# Mutating a minibinder against PTS lactose/cellobiose transporter subunit IIA

The starting design is an 81-residue minibinder that lays two helices against a helical face of its target, PTS lactose/cellobiose transporter subunit IIA.

Target sequence: MTDKNVKNNKNETSVDDAKYLTAFQVISTAGDARSSAMEATKKAREFKFNEAEDLLKEANETLIKSHNIQTSLLTDEANGKKNDINIILIHALDHLTMATMAIDDAKEFISLYKMIYDLKNK

Starting binder: LAEALEEIFKGFEKEFRVIGDPDDGNIGVLYVRFVQKQLDASTDPEERRQMREIIRRMKEVLRDVWGDNPSLPAVHALISQ

Folding the sequences together gives this model.
């Protein structure tokens, strides 16, 4: 009977590791989206608007994956599940916000460079 | 697992080399330590090999991007190992 001590350390570590993995996935995905949005702005500055729009589309598709993770966390908490919040998760959500802003900025820059291009070719 | 960690590494390398925000240096350290923890728990030789390579490459990225930044002691401690 006593030799049947529960070996729960791996399961507990696996749960904690899953939260760190999720946070790293959000950071990495948001960073990828942000980098793509910044490159879209660069292409727009070069008046390569088809390439800019493709990069922006890629950035948006990438960001959706990270946003869905955040939505899942909010849904869990609304349903009464306690989520352990750690600094790495908080930082991951900061990266998500920064990527969102970079995409919004890229949209404005594409619009602005299109207006500049049109003025130059009148 | 190792495949997911590889995808995470690729995203980090792209972000770190393009943006290079000093605060992300500490994130890279935490990621290396996380991958090391997974490596220590793994018994699959192929998975262990992949994780060792991820650690090696991430340390290289950290050295390339922040090796000369004196305000990141955790990065310096890690890449000196």
């Amino acid at each position: 009977m006593t030799d049947k001590n529960v070996k729960n350390n791996k399961n507990e570590t696996s749960v904690d590791d899953a939260k760190y993995l999720t946070a790293f996935q959000v950071i990495s995905t948001a960073g990828d989206a942000r980098s793509s949005a910044m490159e879209a702005t660069k292409k727009a500055r070069e008046f390569k608007f088809n390439e800019a729009e493709d990069l922006l589309k890629e950035a948006n598709e990438t960001l959706i994956k990270s946003h869905n993770i955040q939505t899942s966390l909010l849904t869990d908490e609304a349903n009464g599940k306690k989520n352990d919040i750690n600094i790495i998760l908080i930082h991951a959500l900061d990266h998500l916000t920064m990527a969102t802003m970079a995409i919004d900025d890229a949209k404005e820059f594409i619009s602005l460079y299109k207006m500049i291009y049109d003025l130059k070719n009148k | 697992l190792a495949e997911a960690l590889e995808e995470i590494f690729k995203g980090f390398e792209k972000e770190f080399r393009v943006i290079g925000d000093p605060d992300d240096g500490n994130i890279g350290v935490l990621y290396v330590r996380f991958v090391q923890k997974q490596l220590d728990a793994s018994t699959d030789p192929e998975e262990r090999r992949q994780m060792r390579e991820i650690i090696r490459r991430m340390k290289e990225v950290l050295r390339d991007v922040w090796g000369d930044n004196p305000s990141l002691p955790a990065v310096h401690a890690l890449i000196s190992q």

Nothing here comes from an experiment: the structures and all effects on binding are a model's predictions.

The binder's Ile8 and Phe12, on helix 1, and Leu30, Tyr31 and Phe34, on helix 2, gather around target Phe24. Polar contacts flank this cluster. Binder Lys14 pairs with target Asp32, binder Glu15 and Asp24 hydrogen-bond to target His95, and binder Lys37 and Gln38 engage target Asp17.

Each variant is built on the running best and compared with it. Mutations always refer to the binder.

## Phe12Ser

Phe12Ser sends computed binding sharply down. The original ring lies against target Phe24, Ile27 and Ser28, and with serine the model finds no reliable placement for the binder. A small hydroxyl side chain probably leaves too much of this largely nonpolar patch uncovered.

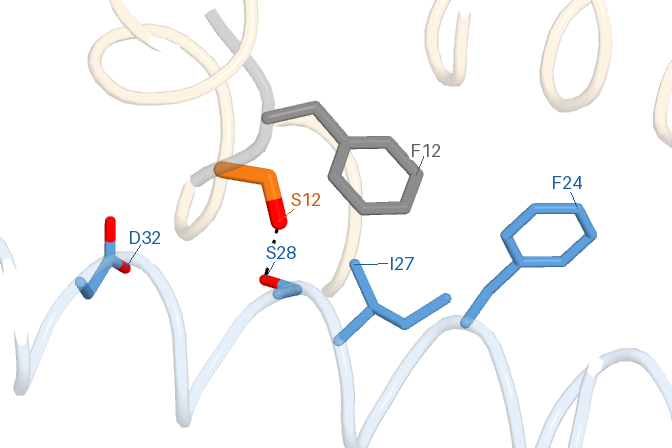
Phe12Ser near target Phe24, Ile27, Ser28 and Asp32, with the old side chain gray, the new one orange and target residues blue. These views use one predicted model apiece and draw its polar contacts as dashes; the discussion ignores those that don't recur across predictions.

## Tyr31His

With Tyr31His, computed binding drops a long way. Tyrosine rests against target Phe24, whereas the histidine variant cannot be docked with confidence. Histidine is aromatic too, but it may be too small and polar for this spot.

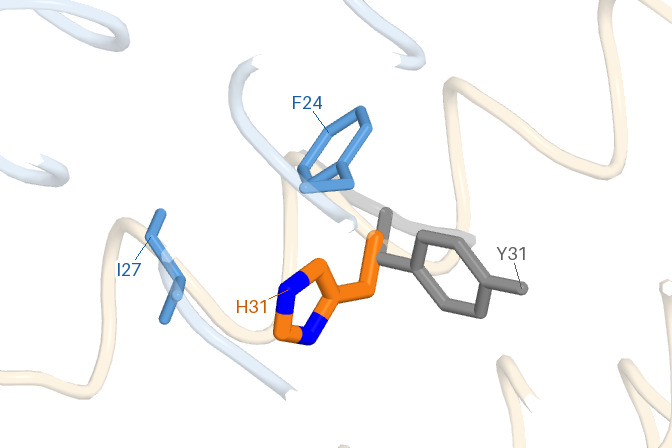
Tyr31His overlaid on the earlier design's pose, with target Phe24 and Ile27.

## Leu5Val

Computed binding falls steeply with Leu5Val. This helix 1 leucine only grazes target Leu21, so its contacts do not explain why the variant's pose becomes uncertain. Valine's branching near the backbone could unsettle the helix or the binder's own packing.

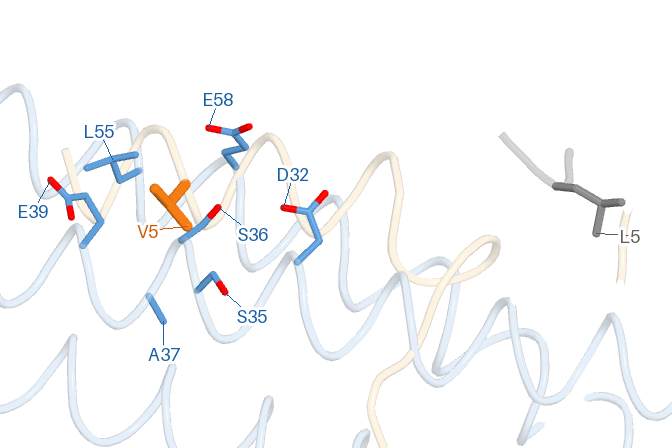
Leu5Val superimposed on the earlier design's pose, with target residues including Asp32, Ser35, Ser36 and Glu39.

## Lys14His

Lys14His takes computed binding up and becomes the running best. Lysine forms a salt bridge with target Asp32, hydrogen-bonds to Ser36 and touches Ser35. Histidine stays against both serines and hydrogen-bonds to both Asp32 and Glu39 of the target, while binder Phe12 gains a backbone hydrogen bond to target Ser28. A compact ring spanning two carboxylates seems to suit this patch better than one flexible charge.

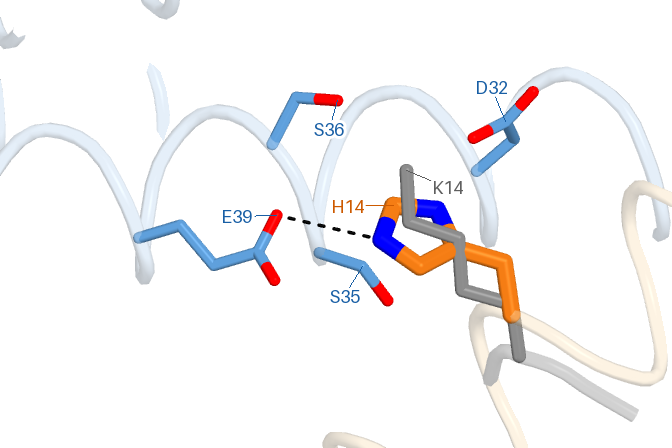
Lys14His with target Asp32, Ser35, Ser36 and Glu39.

## Phe34Ala

Phe34Ala brings a large fall in computed binding. The helix 2 phenylalanine reaches across target Asp17, Tyr20, Leu21 and Phe24, and the alanine variant has no dependable pose. A methyl group presumably cannot replace that much buried surface.

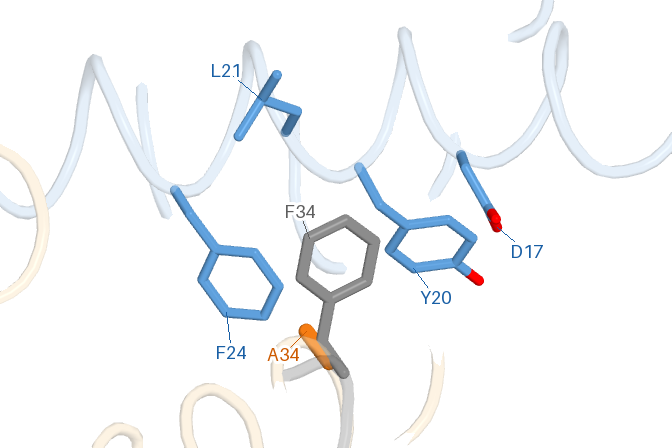
Phe34Ala placed on the earlier design's pose, beside target Asp17, Tyr20, Leu21 and Phe24.

## Phe12Trp/His14Phe

For Phe12Trp/His14Phe, computed binding goes far down, and no convincing complex emerges. Tryptophan adds bulk where phenylalanine meets target Phe24, Ile27 and Ser28. At position 14, phenylalanine cannot make histidine's hydrogen bonds to target Asp32 and Glu39. Either mutation could be responsible.

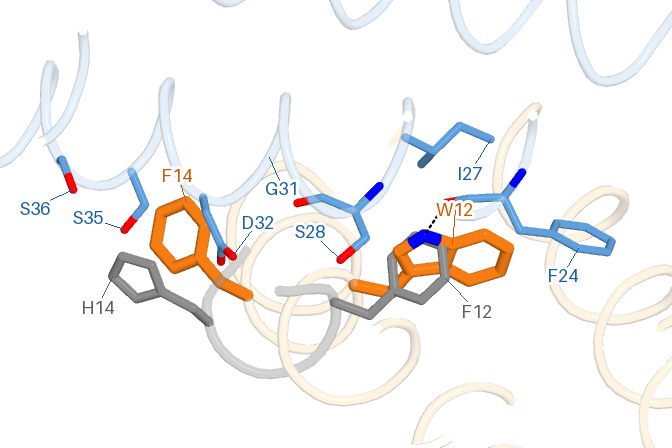
Phe12Trp/His14Phe with target residues including Phe24, Ile27, Ser28, Asp32 and Ser36.

## Gly11Arg

Gly11Arg lowers computed binding greatly. The helix 1 glycine makes only glancing contact with target Ser28 and Asp32, and arginine leaves the binder's placement unresolved. There may be little room for a long, charged side chain here.

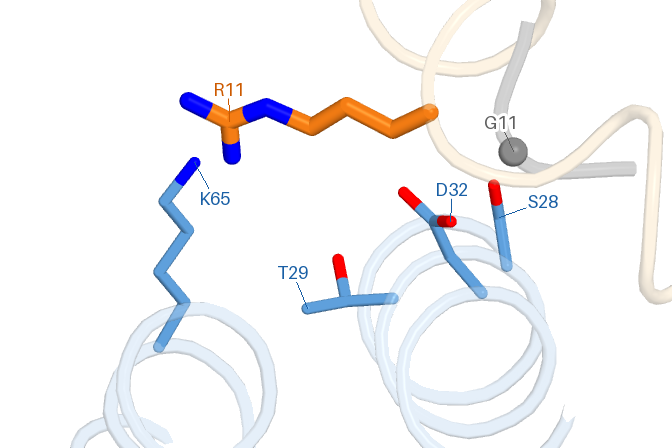
Gly11Arg overlaid on the earlier design's pose, with target Ser28, Thr29, Asp32 and Lys65.

## Glu15Met/Leu30Met

Computed binding goes up with Glu15Met/Leu30Met, and both mutations join His14 in the running best. Glu15 touches target Gly31 and hydrogen-bonds to His95, while Met15 trades that bond for packing across target Ile27, Gly31 and His95. On helix 2, Met30 keeps leucine's contact with target Phe24 and also reaches Ile88. Flexible nonpolar chains plausibly fit these surfaces better, although the gain cannot be assigned to either alone.

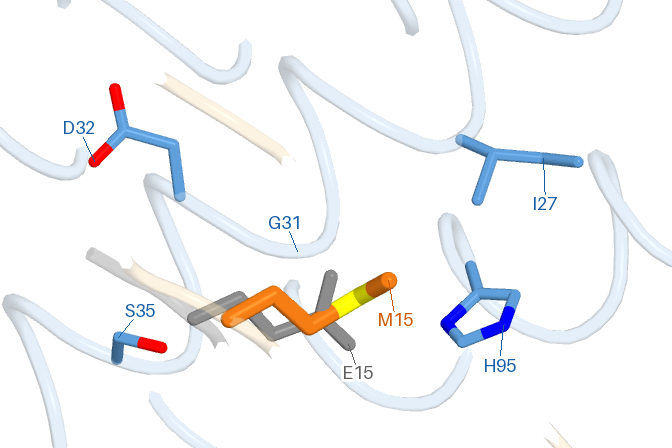
Glu15Met with target Ile27, Gly31, Asp32, Ser35 and His95.

## Asp24Asn/Phe34Ile

Asp24Asn/Phe34Ile moves computed binding down. In the running best, binder Asp24 hydrogen-bonds to target His91 and His95, but asparagine only brushes His95. Ile34 retains target Tyr20, Leu21 and Phe24 and loses Asp17. Elsewhere, binder Met30 picks up target Tyr20, and binder Met15 loses target His95. Both the missing hydrogen bonds and the smaller side chain at 34 may contribute.

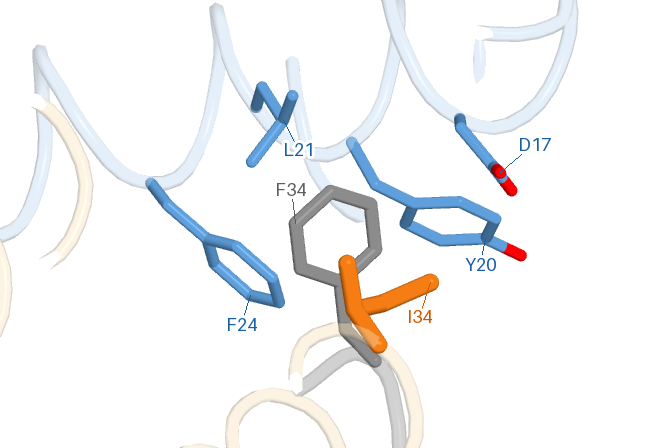
Phe34Ile with target Asp17, Tyr20, Leu21 and Phe24.

## Tyr31Pro

With Tyr31Pro, computed binding plunges. The ring that meets target Phe24 is gone, and the model cannot settle on a pose. Proline also lacks the backbone NH needed for helical hydrogen bonding, so it may distort helix 2.

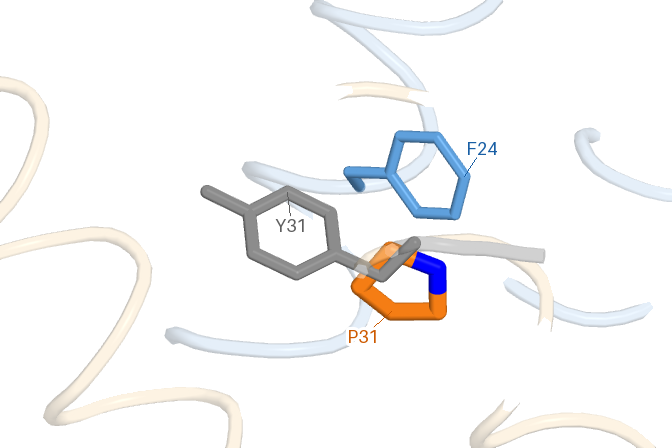
Tyr31Pro superimposed on the earlier design's pose, beside target Phe24.

## Phe12Trp

Phe12Trp alone is enough to drive computed binding far down. Tryptophan keeps the contacts with target Phe24, Ile27 and Ser28 and adds a hydrogen bond to the Phe24 backbone, while binder Ile8 gains target Leu21. However, binder Ile27 loses target Ile27, and binder Met30 loses target Phe24. The larger ring apparently makes its own contacts at its neighbours' expense.

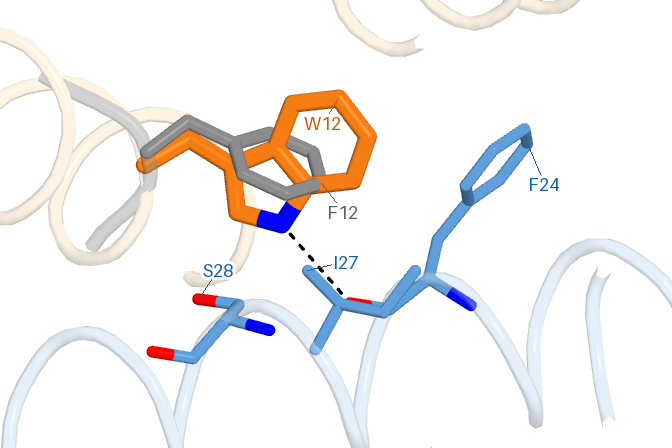
Phe12Trp with target Phe24, Ile27 and Ser28.

## Met15Thr/Tyr31Ile

A large drop in computed binding follows Met15Thr/Tyr31Ile. Threonine hydrogen-bonds to the backbone of target Gly31 and Asp32 but lacks methionine's reach to target Ile27 and His95. Ile31, like tyrosine, touches target Phe24. Binder Ile8 exchanges target Ser28 for Leu21, and binder Ile27 and Met30 lose target Ile27 and Phe24, respectively. Together, the two shorter, branched residues seem to disturb the wider packing.

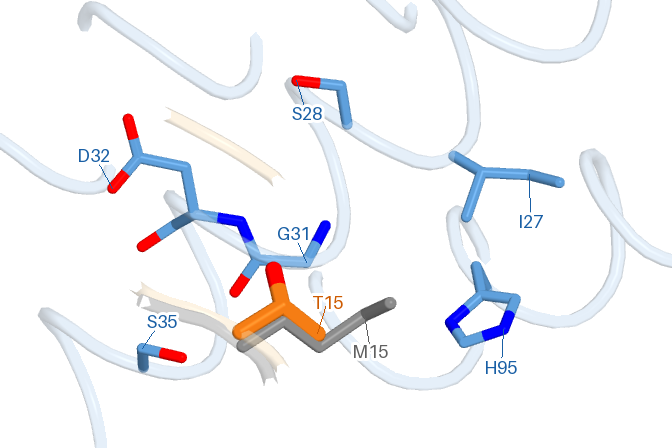
Met15Thr with target Ile27, Ser28, Gly31, Asp32, Ser35 and His95.

## Met15Gln/Val18Thr

Computed binding declines with Met15Gln/Val18Thr. Glutamine keeps target Gly31 and hydrogen-bonds to the backbone of target Ile27, but methionine's packing against that isoleucine and His95 disappears. Further along helix 1, Val18 sits against target Ser35 and Glu39, whereas threonine offers just a hydrogen bond to Ser35. Binder His14 also loses target Ser36. The new hydrogen bonds probably fail to repay the lost packing.

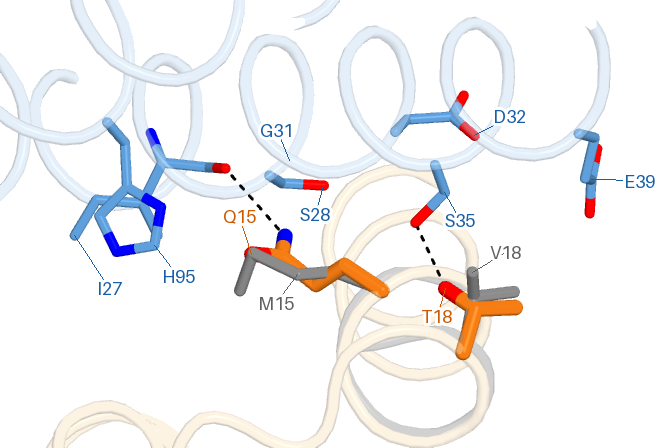
Met15Gln/Val18Thr with target residues including Ile27, Gly31, Ser35, Glu39 and His95.

## Gly11Arg/Met30Leu

Gly11Arg/Met30Leu takes computed binding down. Unlike glycine, arginine here lies against target Ser28, Thr29 and Asp32 and forms a salt bridge with Asp32, but it also approaches the like charge of target Lys65. Leu30 keeps target Phe24 and gives up Ile88, and binder Ile8 loses target Ser28. Repulsion, crowding or leucine's shorter reach could each offset the salt bridge.

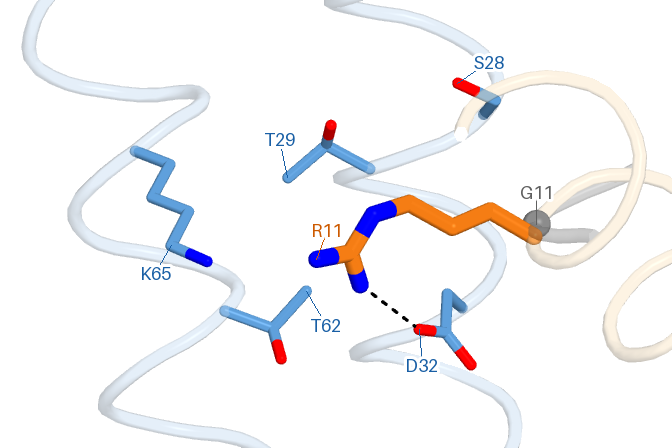
Gly11Arg with target Ser28, Thr29, Asp32, Thr62 and Lys65.

## Asp23Glu/Tyr31Phe

With Asp23Glu/Tyr31Phe, computed binding rises, and both helix 2 mutations enter the running best. Neither acid at position 23 holds a consistent target contact, and either ring at 31 meets target Phe24. The visible gain is between binder Met30 and target Tyr20. Removing the hydroxyl may let the nonpolar cluster settle more closely, but an indirect effect of Glu23 is also possible.

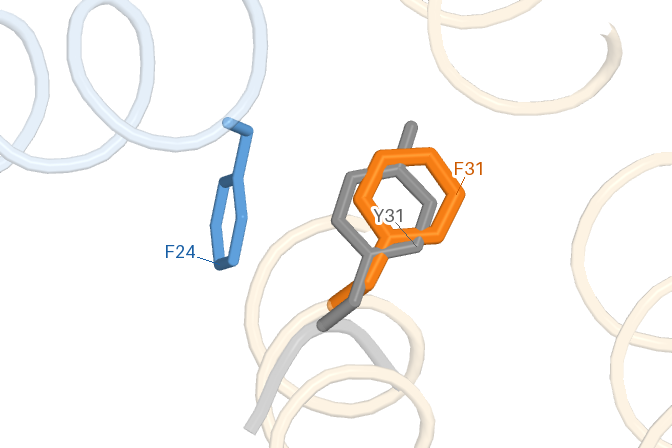
Tyr31Phe beside target Phe24.

## Phe12Met/Phe31Tyr

Phe12Met/Phe31Tyr lowers computed binding. Met12 keeps target Phe24 and Ser28 but misses Ile27, and Tyr31 still touches target Phe24. Binder Ile8 gains a backbone hydrogen bond to target Ser28, while binder Met30 loses target Tyr20. Thinner coverage at 12, the restored hydroxyl at 31, or both could account for the decline.

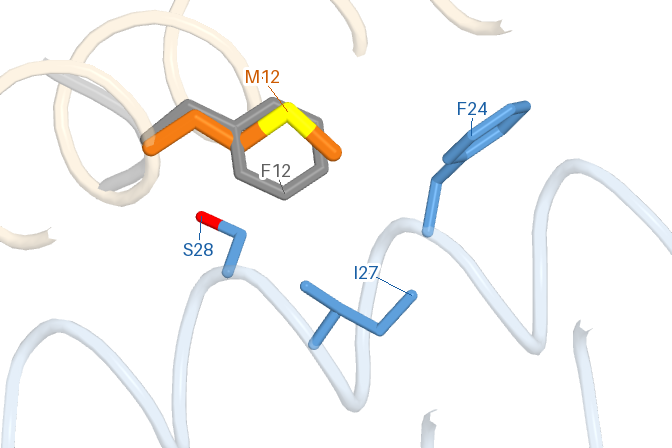
Phe12Met with target Phe24, Ile27 and Ser28.

## The final design and what the target wants

The overall best carries Lys14His/Glu15Met/Asp23Glu/Leu30Met/Tyr31Phe. Its computed binding is far above that of the start, and its interface is predicted with confidence.

Final binder: LAEALEEIFKGFEHMFRVIGDPEDGNIGVMFVRFVQKQLDASTDPEERRQMREIIRRMKEVLRDVWGDNPSLPAVHALISQ

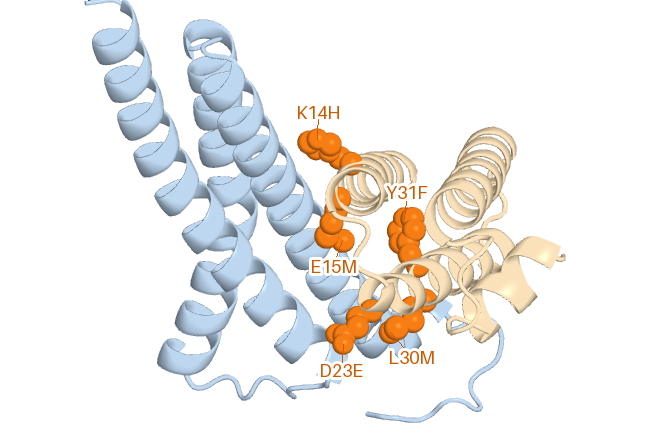
The final complex, with the target pale blue, the binder pale orange and side chains that differ from the start as orange spheres.

The predictions favor a closely fitted nonpolar cluster around target Phe24, built from binder Ile8, Phe12, Met30, Phe31 and Phe34. Phenylalanine fares best among the residues tried at 12, and the best design also uses it at 31 and 34. Methionines at 15 and 30 extend the packing toward target Ile27, His95 and Ile88, though their support, like that for Phe31, comes from paired mutations.

Around the cluster, the model prefers binder His14 between target Asp32 and Glu39. The best design also keeps binder Val18 and Ile19 for packing, Asp24 facing target His95, and Lys37 and Gln38 facing target Asp17.

The predictions argue against shrinking or enlarging binder Phe12, trimming Phe34, and placing histidine or proline at 31, valine at 5 or arginine at 11. Variants with polar replacements for Met15 also fare worse. On this surface, an added hydrogen bond or salt bridge is not expected to help when the surrounding packing is lost.